Walking Through an Antibody Fv Against a Phage Tail Assembly Protein

The target is a phage tail assembly protein from Archaeoglobus, and the binder is an antibody Fv made of a heavy chain (VH) and a light chain (VL). Every structure and every outcome described here is a computed prediction; nothing has been measured in a laboratory. Residues are numbered sequentially along each chain as shown.

Target sequence: MEKKVTINGREFTAREPAGYEVDRFIVEFLDDNMQPIREKIPEANVALIKMVFGLSEEEIKQLPNSVYRKLTEEAGNFIVGMNEDEQKK

Starting design: VH: EVQLVESGGGLIQPGGSLRLSCSASEFNGYFSALTWVRQAPGKGLEWVSIIFGNGIRNYADSVKGRFSISRDDSRNTLYLQMNSLRAEDTAVYYCARHEMKYKSNRFVRSPLIWGQGTMVTVSS VL: QSALTQPPSASGSPGQSVTISCTGTRSEFGDDVIFSWYQQHPGKAPKLIISEANKRPSGVPARFSGSKSGNRASLTVSGLQTEDEADYYCSSFDIEENRQVFGTGTKVTVL

The two are predicted to dock like this:
Amino acid sequence: MEKKVTINGREFTAREPAGYEVDRFIVEFLDDNMQPIREKIPEANVALIKMVFGLSEEEIKQLPNSVYRKLTEEAGNFIVGMNEDEQKK
Amino acid sequence: EVQLVESGGGLIQPGGSLRLSCSASEFNGYFSALTWVRQAPGKGLEWVSIIFGNGIRNYADSVKGRFSISRDDSRNTLYLQMNSLRAEDTAVYYCARHEMKYKSNRFVRSPLIWGQGTMVTVSS
Amino acid sequence: QSALTQPPSASGSPGQSVTISCTGTRSEFGDDVIFSWYQQHPGKAPKLIISEANKRPSGVPARFSGSKSGNRASLTVSGLQTEDEADYYCSSFDIEENRQVFGTGTKVTVL
């Protein structure tokens, strides 16, 4: 499944991550309440963008703040329930 | 379309046990969060318990240590094991599937789809 | 357990508007929670009528609208009809406690 997202005129493509990648994300970055571990939030956000949008870590670390924040939110929403949000924005 | 059907309610004496079931058409992955909500006759809604796809779970203080939530994703079934039942546990028990969003570095939840409920009566 | 506070009742004549308030603590009204409203007819399961404070799910009439500002959320039923007579509950997820929180409920009567 793919979803296209345009941010500040640049297009990004969300692709369904491998189940293994999602499992690793949950184990490494989420606490017992399924919330991001506070001290690991930057790494969790990089992991979300990498597994959903396929960007390299180097590229993610160079994103303007507004693009980075939007991609992070889009990536997170993609893995939790993509059909619900596809038409709201 | 998600359809939730509860079963297992009935009349039980104080101190007894019941196991509630909730059948769903789909549960869909680790981020599918399922909850039990109860409503005593003539009263408001009370959250009871939540379970995530990876097995992480939580309980209301009023039931902690007495109730146990579990899920079997191969059967698309949610369970609530209720032990040491008390009169104040008398209620209609609903299962619900959460809608989830990712916002401001947090996963945010609300119930979206409710079952029709099953009645539990705890009376001597 | 915390609860969101609602008026116990509200009423209006057919065609009028009714607004139901829902108030709580700052943690219950943070920017990182989703507010929902549920309608419950007697003997029936609750039905979601507003999500994300102001969004209507498919099949919910346009006369239902919601808003949120500060520590207050509101549900407005405009063009009141007899089938709108029901109990209404607000709800939020309490992120600090990782628990669902429900309002105290409002009985709407159509006069």

The starting design sits on a patch of target helices joined by a loop, residues 30 to 36, and VH does most of the work. In CDR-H1, VH Phe31 nestles among target Ile26, Leu30, Met34, Ile79 and Val80, with VH Tyr30 beside it on Ile26. In CDR-H3, VH Tyr102 lies against Leu48, Gly76 and Asn77 and hydrogen-bonds to Asn45, while VH Phe107 covers Leu30, Pro36 and Val80. VH Asn105 reaches Ile41 and Asn45. VL contributes one hydrogen bond, from Asn98 to target Asn33.

The first candidate carries two CDR-H3 swaps in VH, lysine 101 to arginine and tyrosine 102 to tryptophan. With them, the binder likely ranks below the best design so far, which is still the starting design. Residue 101 stays at the fringe of Asn77 and Val80 either way. Tryptophan 102 keeps Leu48, Gly76 and Asn77 and adds Pro36 and Glu73, but the hydrogen bond to Asn45 disappears. A plausible reason for the drop is that the larger ring does not make up for that lost polar contact.

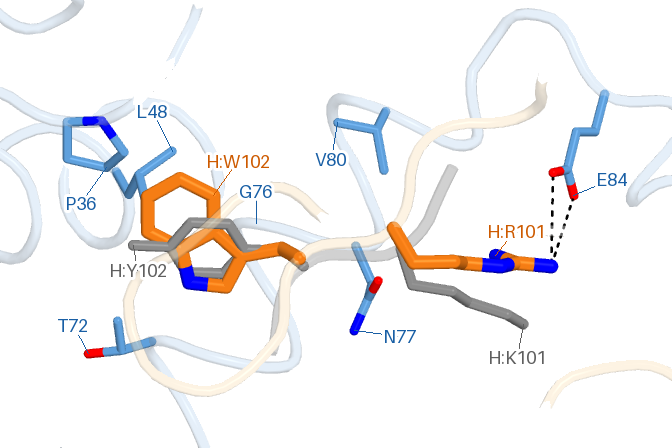
Close-up of VH tyrosine 102 to tryptophan and lysine 101 to arginine, with target Pro36, Leu48, Thr72, Gly76, Asn77, Val80 and Glu84; the old side chains are gray, the new ones orange and the target's residues blue. Each close-up shows one of several predicted models, with close polar atoms joined by dashes; a bond that most other predictions lack is treated as absent in the text.

The second candidate changes both chains: VH tyrosine 30 to aspartate, VH phenylalanine 31 to threonine, and VL asparagine 98 to arginine. Compared with the best design so far, it is predicted to reduce affinity for the target by a large margin. Threonine 31 keeps only Ile26 from the five target residues phenylalanine touched, and aspartate 30 sits close to target Asp23, a like charge. VL arginine 98 still hydrogen-bonds to Asn33 and also rests on Asp32. The whole binder shifts in the model, so no single swap can be blamed, though losing a greasy ring in a greasy pocket probably hurts.

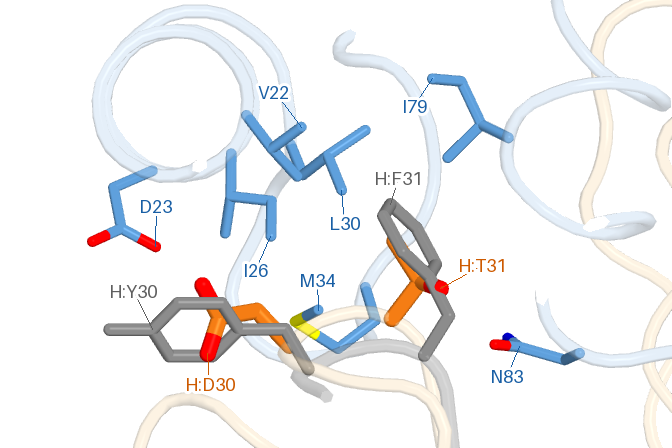
Close-up of VH phenylalanine 31 to threonine and tyrosine 30 to aspartate, with target Val22, Asp23, Ile26, Leu30, Met34, Ile79 and Asn83.

Next come three VH swaps: tyrosine 30 to leucine, phenylalanine 31 to threonine, and asparagine 105 to tyrosine. The complex is likely looser than with the best design so far. Leucine 30 holds on to Ile26, but threonine 31 is left with only a glancing approach to Met34. Tyrosine 105 gains ground, lying on Ile41, Asn45 and Thr72 and hydrogen-bonding to Arg69, yet VH Tyr102 loses its own hydrogen bond to Asn45. The new contacts at 105 apparently do not repay what is lost elsewhere, perhaps because threonine is too small to fill the space at 31.

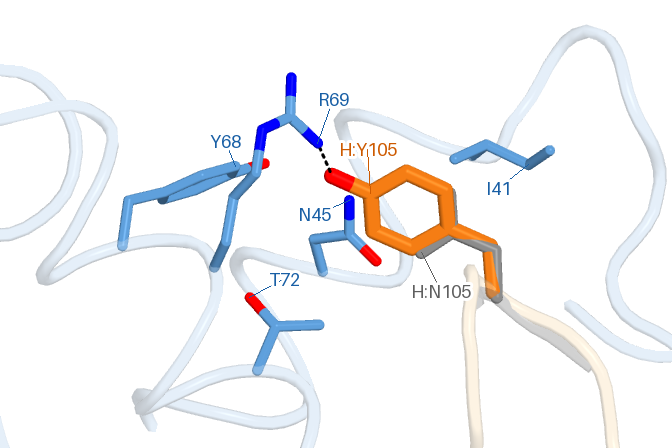
Close-up of VH asparagine 105 to tyrosine, with target Ile41, Asn45, Tyr68, Arg69 and Thr72.

Another candidate combines VH phenylalanine 31 to tryptophan, VH lysine 103 to arginine, and VL isoleucine 95 to asparagine. Scored against the target, it shows a predicted gain in affinity, and it becomes the best design so far. Tryptophan 31 touches the same five residues as phenylalanine did, and its broader aromatic surface may cover them more fully. Residue 103 stays at the edge of Glu73 in both versions. VL residue 95, previously without a steady contact, now hydrogen-bonds to Asn33 through its backbone, and VH Asn54 picks up a hydrogen bond to the backbone of Asp32. The three swaps arrive together, so the credit stays shared.

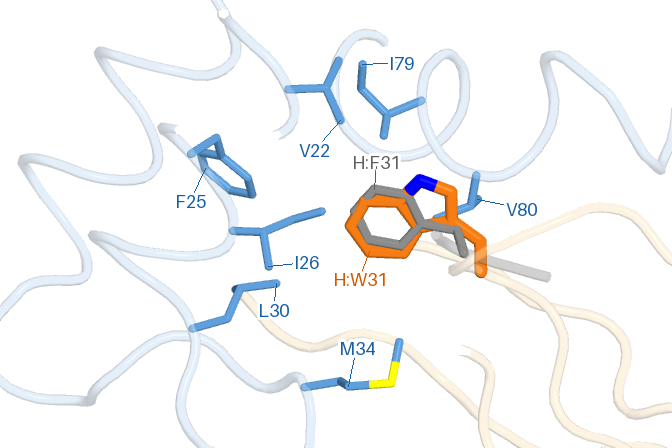
Close-up of VH phenylalanine 31 to tryptophan, with target Val22, Phe25, Ile26, Leu30, Met34, Ile79 and Val80.

From this improved design, a candidate takes three VH swaps: glutamate 26 to asparagine, asparagine 54 to alanine, and arginine 103 to phenylalanine. With these, the binder likely ranks below the best design so far. Asparagine 26 does gain something, a hydrogen bond to the backbone of Asn83 and contact with Gln87. Alanine 54, however, gives up both the hydrogen bond to the backbone of Asp32 and the contact with Met34, since its short nonpolar side chain cannot hydrogen-bond. Phenylalanine 103 only skirts Glu73, as arginine did. The loss at 54 is the likeliest explanation, though not an isolated one.

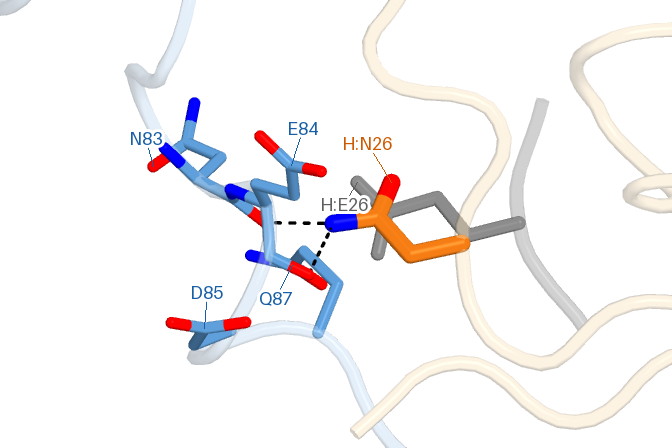
Close-up of VH glutamate 26 to asparagine, with target Asn83, Glu84, Asp85 and Gln87.

The following candidate pairs VH phenylalanine 27 to arginine with VH asparagine 54 to isoleucine. Compared with the best design so far, it is predicted to reduce affinity for the target severely. Isoleucine 54 keeps Met34 and adds Ile26, but cannot replace the hydrogen bond to the backbone of Asp32. Arginine 27 comes only within brushing distance of Met82 and Asn83. The binder also settles differently, with VH Tyr30 trading Met34 for a hydrogen bond to Asp23. The missing polar contact at 54 may contribute, but the shift makes a firm account impossible.

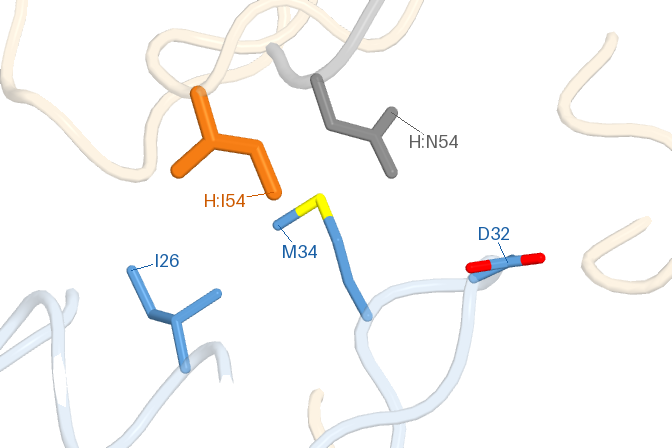
Close-up of VH asparagine 54 to isoleucine, with target Ile26, Asp32 and Met34.

Here the swaps are VH tyrosine 30 to serine, VH arginine 109 to leucine, and VL asparagine 98 to isoleucine. The complex is likely looser than with the best design so far. Serine 30 lets go of Ile26 and Met34. Leucine 109 loses arginine's hydrogen bond to the backbone of Asn33, and isoleucine 98 in VL still leans on Asn33 but without its hydrogen bond. VH Asn54 loses its bond to the backbone of Asp32 too. The simplest inference is that nonpolar side chains at 109 and 98 cannot satisfy the polar loop, while serine is too small to cover the greasy surface at 30.

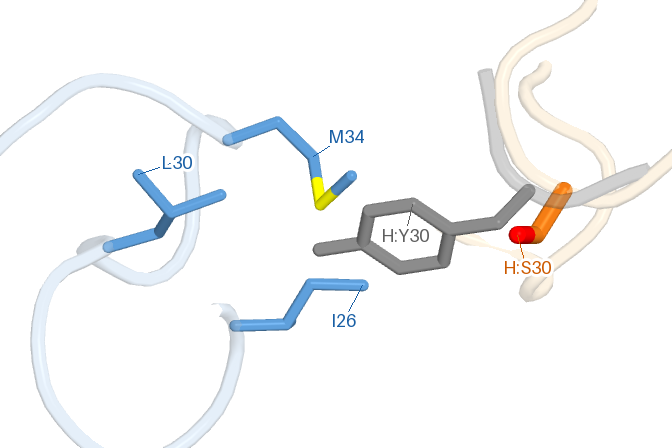
Close-up of VH tyrosine 30 to serine, with target Ile26, Leu30 and Met34.

A further candidate holds three VH swaps: phenylalanine 27 to histidine, lysine 101 to leucine, and arginine 109 to asparagine. Scored against the target, it shows a predicted loss in affinity. Position 27 has no steady contact before or after, and residue 101 remains at the margin of Asn77 and Val80. The visible change is at 109, where asparagine makes no steady contact and the hydrogen bond to the backbone of Asn33 is gone. Asparagine is polar but shorter than arginine, so reach may be the problem.

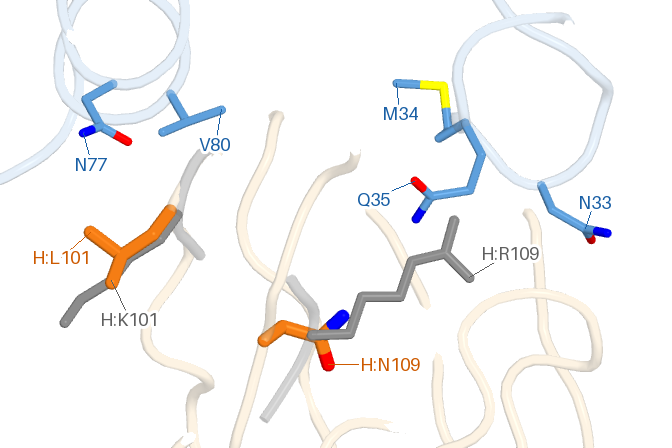
Close-up of VH lysine 101 to leucine and arginine 109 to asparagine, with target Asn33, Met34, Gln35, Asn77 and Val80.

Two more CDR-H3 swaps in VH follow, arginine 97 to alanine and serine 104 to histidine. With them, the binder likely ranks below the best design so far. The contacts offer little explanation: residue 97 has no steady contact in either version, and residue 104 merely moves away from the edge of Glu73. One change stands out, as VH Glu99 now lies close to target Glu84, a like charge. Removing a positive charge from this acidic neighborhood may be unhelpful, but that is a tentative reading.

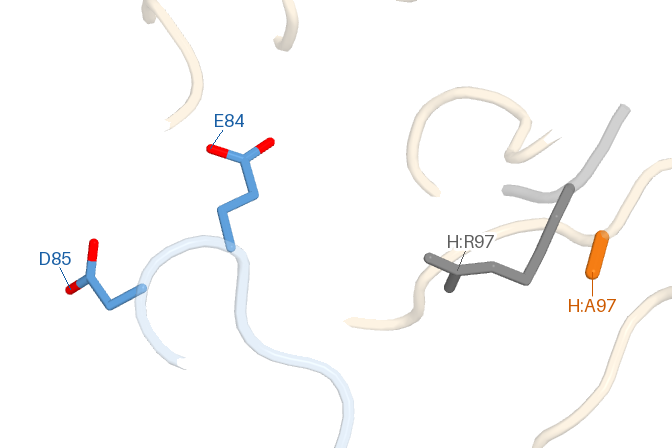
Close-up of VH arginine 97 to alanine, with target Glu84 and Asp85.

This candidate joins VH glycine 29 to serine, in CDR-H1, with VH phenylalanine 52 to leucine, in CDR-H2. Compared with the best design so far, it is predicted to enhance affinity for the target, and it takes over as the best design so far. Serine 29 touches nothing steadily, just like glycine. Leucine 52 still rests on Met34, one nonpolar side chain replacing another. Elsewhere, the backbone of VL Glu96 gains a hydrogen bond to Asn33. These contacts do not clearly explain the improvement, nor do they show which swap matters more.

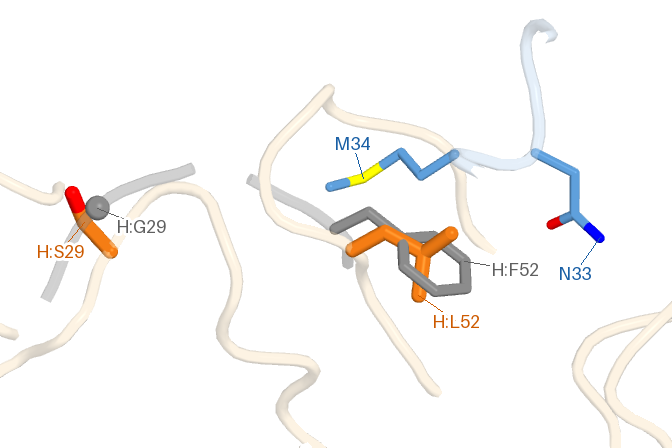
Close-up of VH phenylalanine 52 to leucine and glycine 29 to serine, with target Asn33 and Met34.

Built on that design, a candidate brings VH tyrosine 102 to threonine and VH phenylalanine 107 to tryptophan. The complex is likely far looser than with the best design so far. Threonine 102 hydrogen-bonds to Asn77 and to the backbone of Glu73 and Asn77, but it loses Asn45, Leu48 and Thr72. Tryptophan 107 keeps Leu30, Pro36 and Val80 and adds Phe25. VH Asn105 also loses Ile41 and Asn45. Extra hydrogen bonds do not rescue the design, perhaps because threonine lacks the aromatic surface that tyrosine lays against the helices.

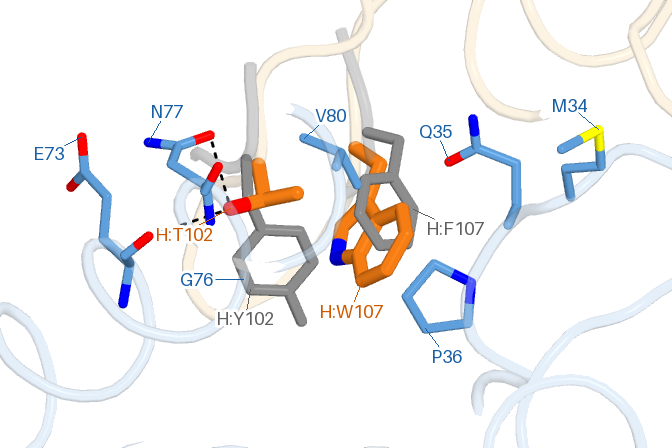
Close-up of VH tyrosine 102 to threonine and phenylalanine 107 to tryptophan, with target Met34, Gln35, Pro36, Glu73, Gly76, Asn77 and Val80.

Three VH swaps make up the next candidate: glycine 53 to serine, arginine 97 to lysine, and tyrosine 102 to arginine. Scored against the target, it shows a large predicted loss in affinity. Arginine 102 keeps the hydrogen bond to Asn45 and gains Glu73, but leaves Leu48 and Thr72. VH Arg103 even forms a salt bridge with Glu73. Against that, VH Tyr30 and Asn54 both lose Met34. The hydrogen bond to Asn45 is evidently not enough alone; a charged chain is probably a poor substitute for an aromatic ring beside Leu48.

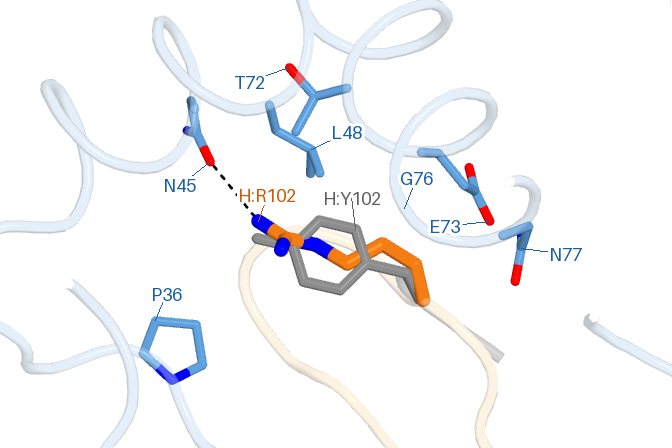
Close-up of VH tyrosine 102 to arginine, with target Pro36, Asn45, Leu48, Thr72, Glu73, Gly76 and Asn77.

Now VH tyrosine 102 becomes proline and VH arginine 109 becomes glutamine: tyrosine 102 to proline, arginine 109 to glutamine. With this pair, the binder likely ranks far below the best design so far. Proline 102 touches Gly76, Asn77 and Val80 but makes no hydrogen bond, and glutamine 109 only grazes Gln35 instead of bonding to the backbone of Asn33. The binder shifts, and VH Asn105 loses Ile41 and Asn45. A new salt bridge from VH Arg97 to Glu86 does not compensate. Proline's lack of both aromatic ring and hydroxyl is a reasonable suspect.

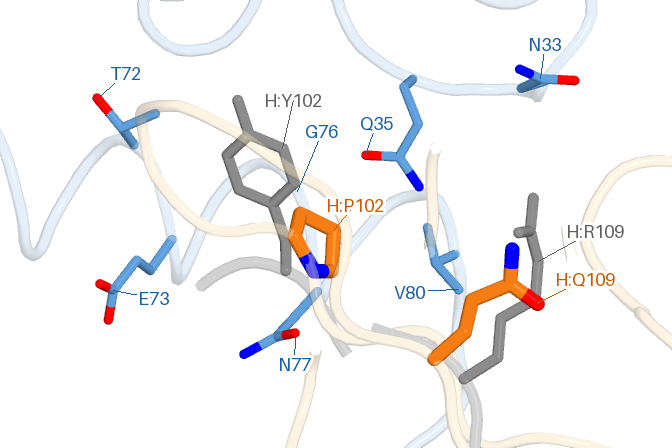
Close-up of VH tyrosine 102 to proline and arginine 109 to glutamine, with target Asn33, Gln35, Thr72, Glu73, Gly76, Asn77 and Val80.

The swaps in this candidate are VH asparagine 28 to tyrosine and VH arginine 109 to glutamate. Compared with the best design so far, it is predicted to reduce affinity for the target. Tyrosine 28 loses asparagine's hydrogen bond to the backbone of Val80, and glutamate 109, with its charge reversed, loses arginine's bond to the backbone of Asn33 and comes only loosely near Gln35. The backbone bond from VL Asn95 to Asn33 goes as well. Several polar contacts vanish together, which probably accounts for the drop without singling out either swap.

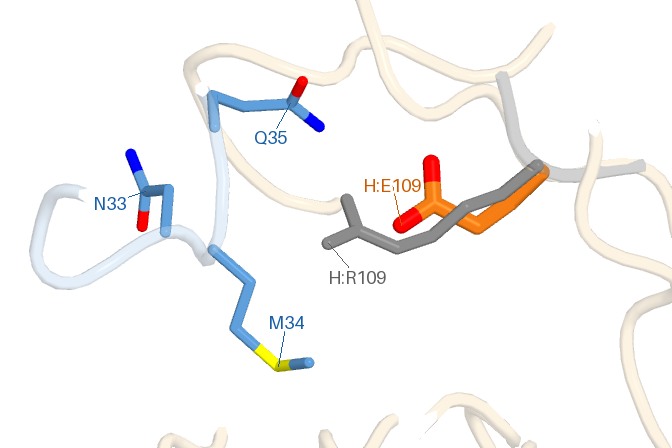
Close-up of VH arginine 109 to glutamate, with target Asn33, Met34 and Gln35.

One more candidate combines VH tyrosine 102 to asparagine with VH phenylalanine 107 to histidine. The complex is likely much looser than with the best design so far. The model finds no dependable placement for this binder, so there are no new contacts to interpret. Both swaps replace large aromatic side chains with smaller, more polar ones, which may weaken the hold of CDR-H3 on the target.

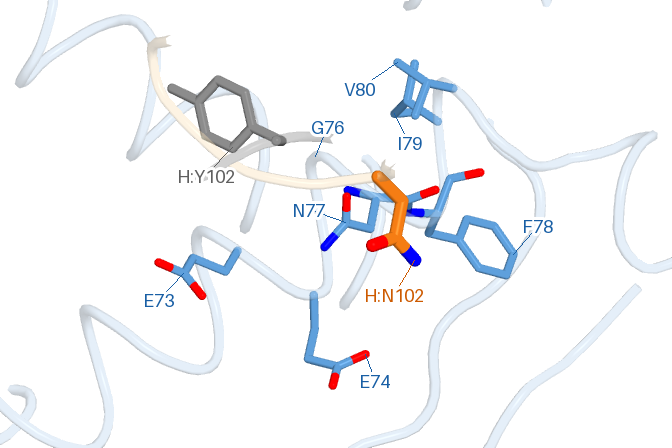
Close-up of VH tyrosine 102 to asparagine, the variant laid onto the earlier design's pose, with target Glu73, Glu74, Gly76, Asn77, Phe78, Ile79 and Val80.

The overall best is therefore the candidate with serine 29 and leucine 52, which also carries VH tryptophan 31, VH arginine 103 and VL asparagine 95. It is predicted to bind far better than the starting design, and its modelled interface is a confident one.

Final design: VH: EVQLVESGGGLIQPGGSLRLSCSASEFNSYWSALTWVRQAPGKGLEWVSIILGNGIRNYADSVKGRFSISRDDSRNTLYLQMNSLRAEDTAVYYCARHEMKYRSNRFVRSPLIWGQGTMVTVSS VL: QSALTQPPSASGSPGQSVTISCTGTRSEFGDDVIFSWYQQHPGKAPKLIISEANKRPSGVPARFSGSKSGNRASLTVSGLQTEDEADYYCSSFDNEENRQVFGTGTKVTVL

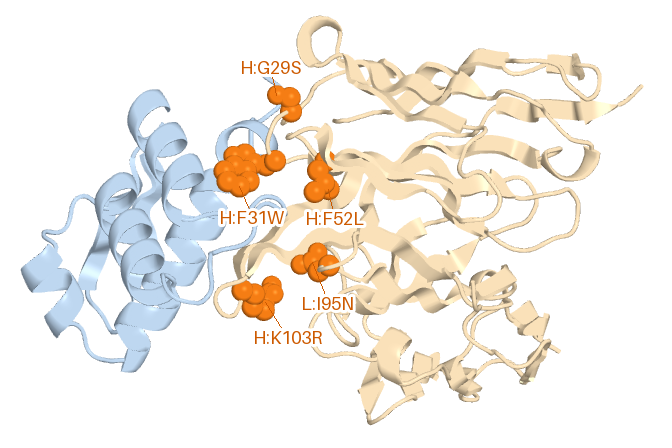
The whole final complex, with the target pale blue, the binder pale orange, and the side chains that differ from the start shown as orange spheres.

What this target wants, as far as the predictions favor anything, is an aromatic core with polar contacts around it. VH 102 is the clearest case: tryptophan, threonine, arginine, proline and asparagine all fall short of tyrosine, which joins a ring against Leu48 to a hydrogen bond with Asn45, though each came with another swap. VH 31 favors a large aromatic side chain among Ile26, Leu30, Met34, Ile79 and Val80; threonine appears only in weaker candidates. Phenylalanine looks suitable at 107, but both its replacements were tried alongside changes at 102. At 52, a nonpolar side chain against Met34 serves well.

Around that core, the predictions favor keeping asparagine at VH 54 and arginine at VH 109, which bond to the backbone of the target's loop at Asp32 and Asn33. Leucine, asparagine, glutamine and glutamate at 109 all lose that bond, always in company with other swaps. Asparagine at VH 28 and VH 105 and at VL 98 also seems worth keeping, with less certainty. What to avoid is a small side chain at 31, loss of the tyrosine at 102, and, more tentatively, added negative charge near Asp23 or Glu84. New contacts alone are no guarantee: several weaker candidates gained some while losing established ones.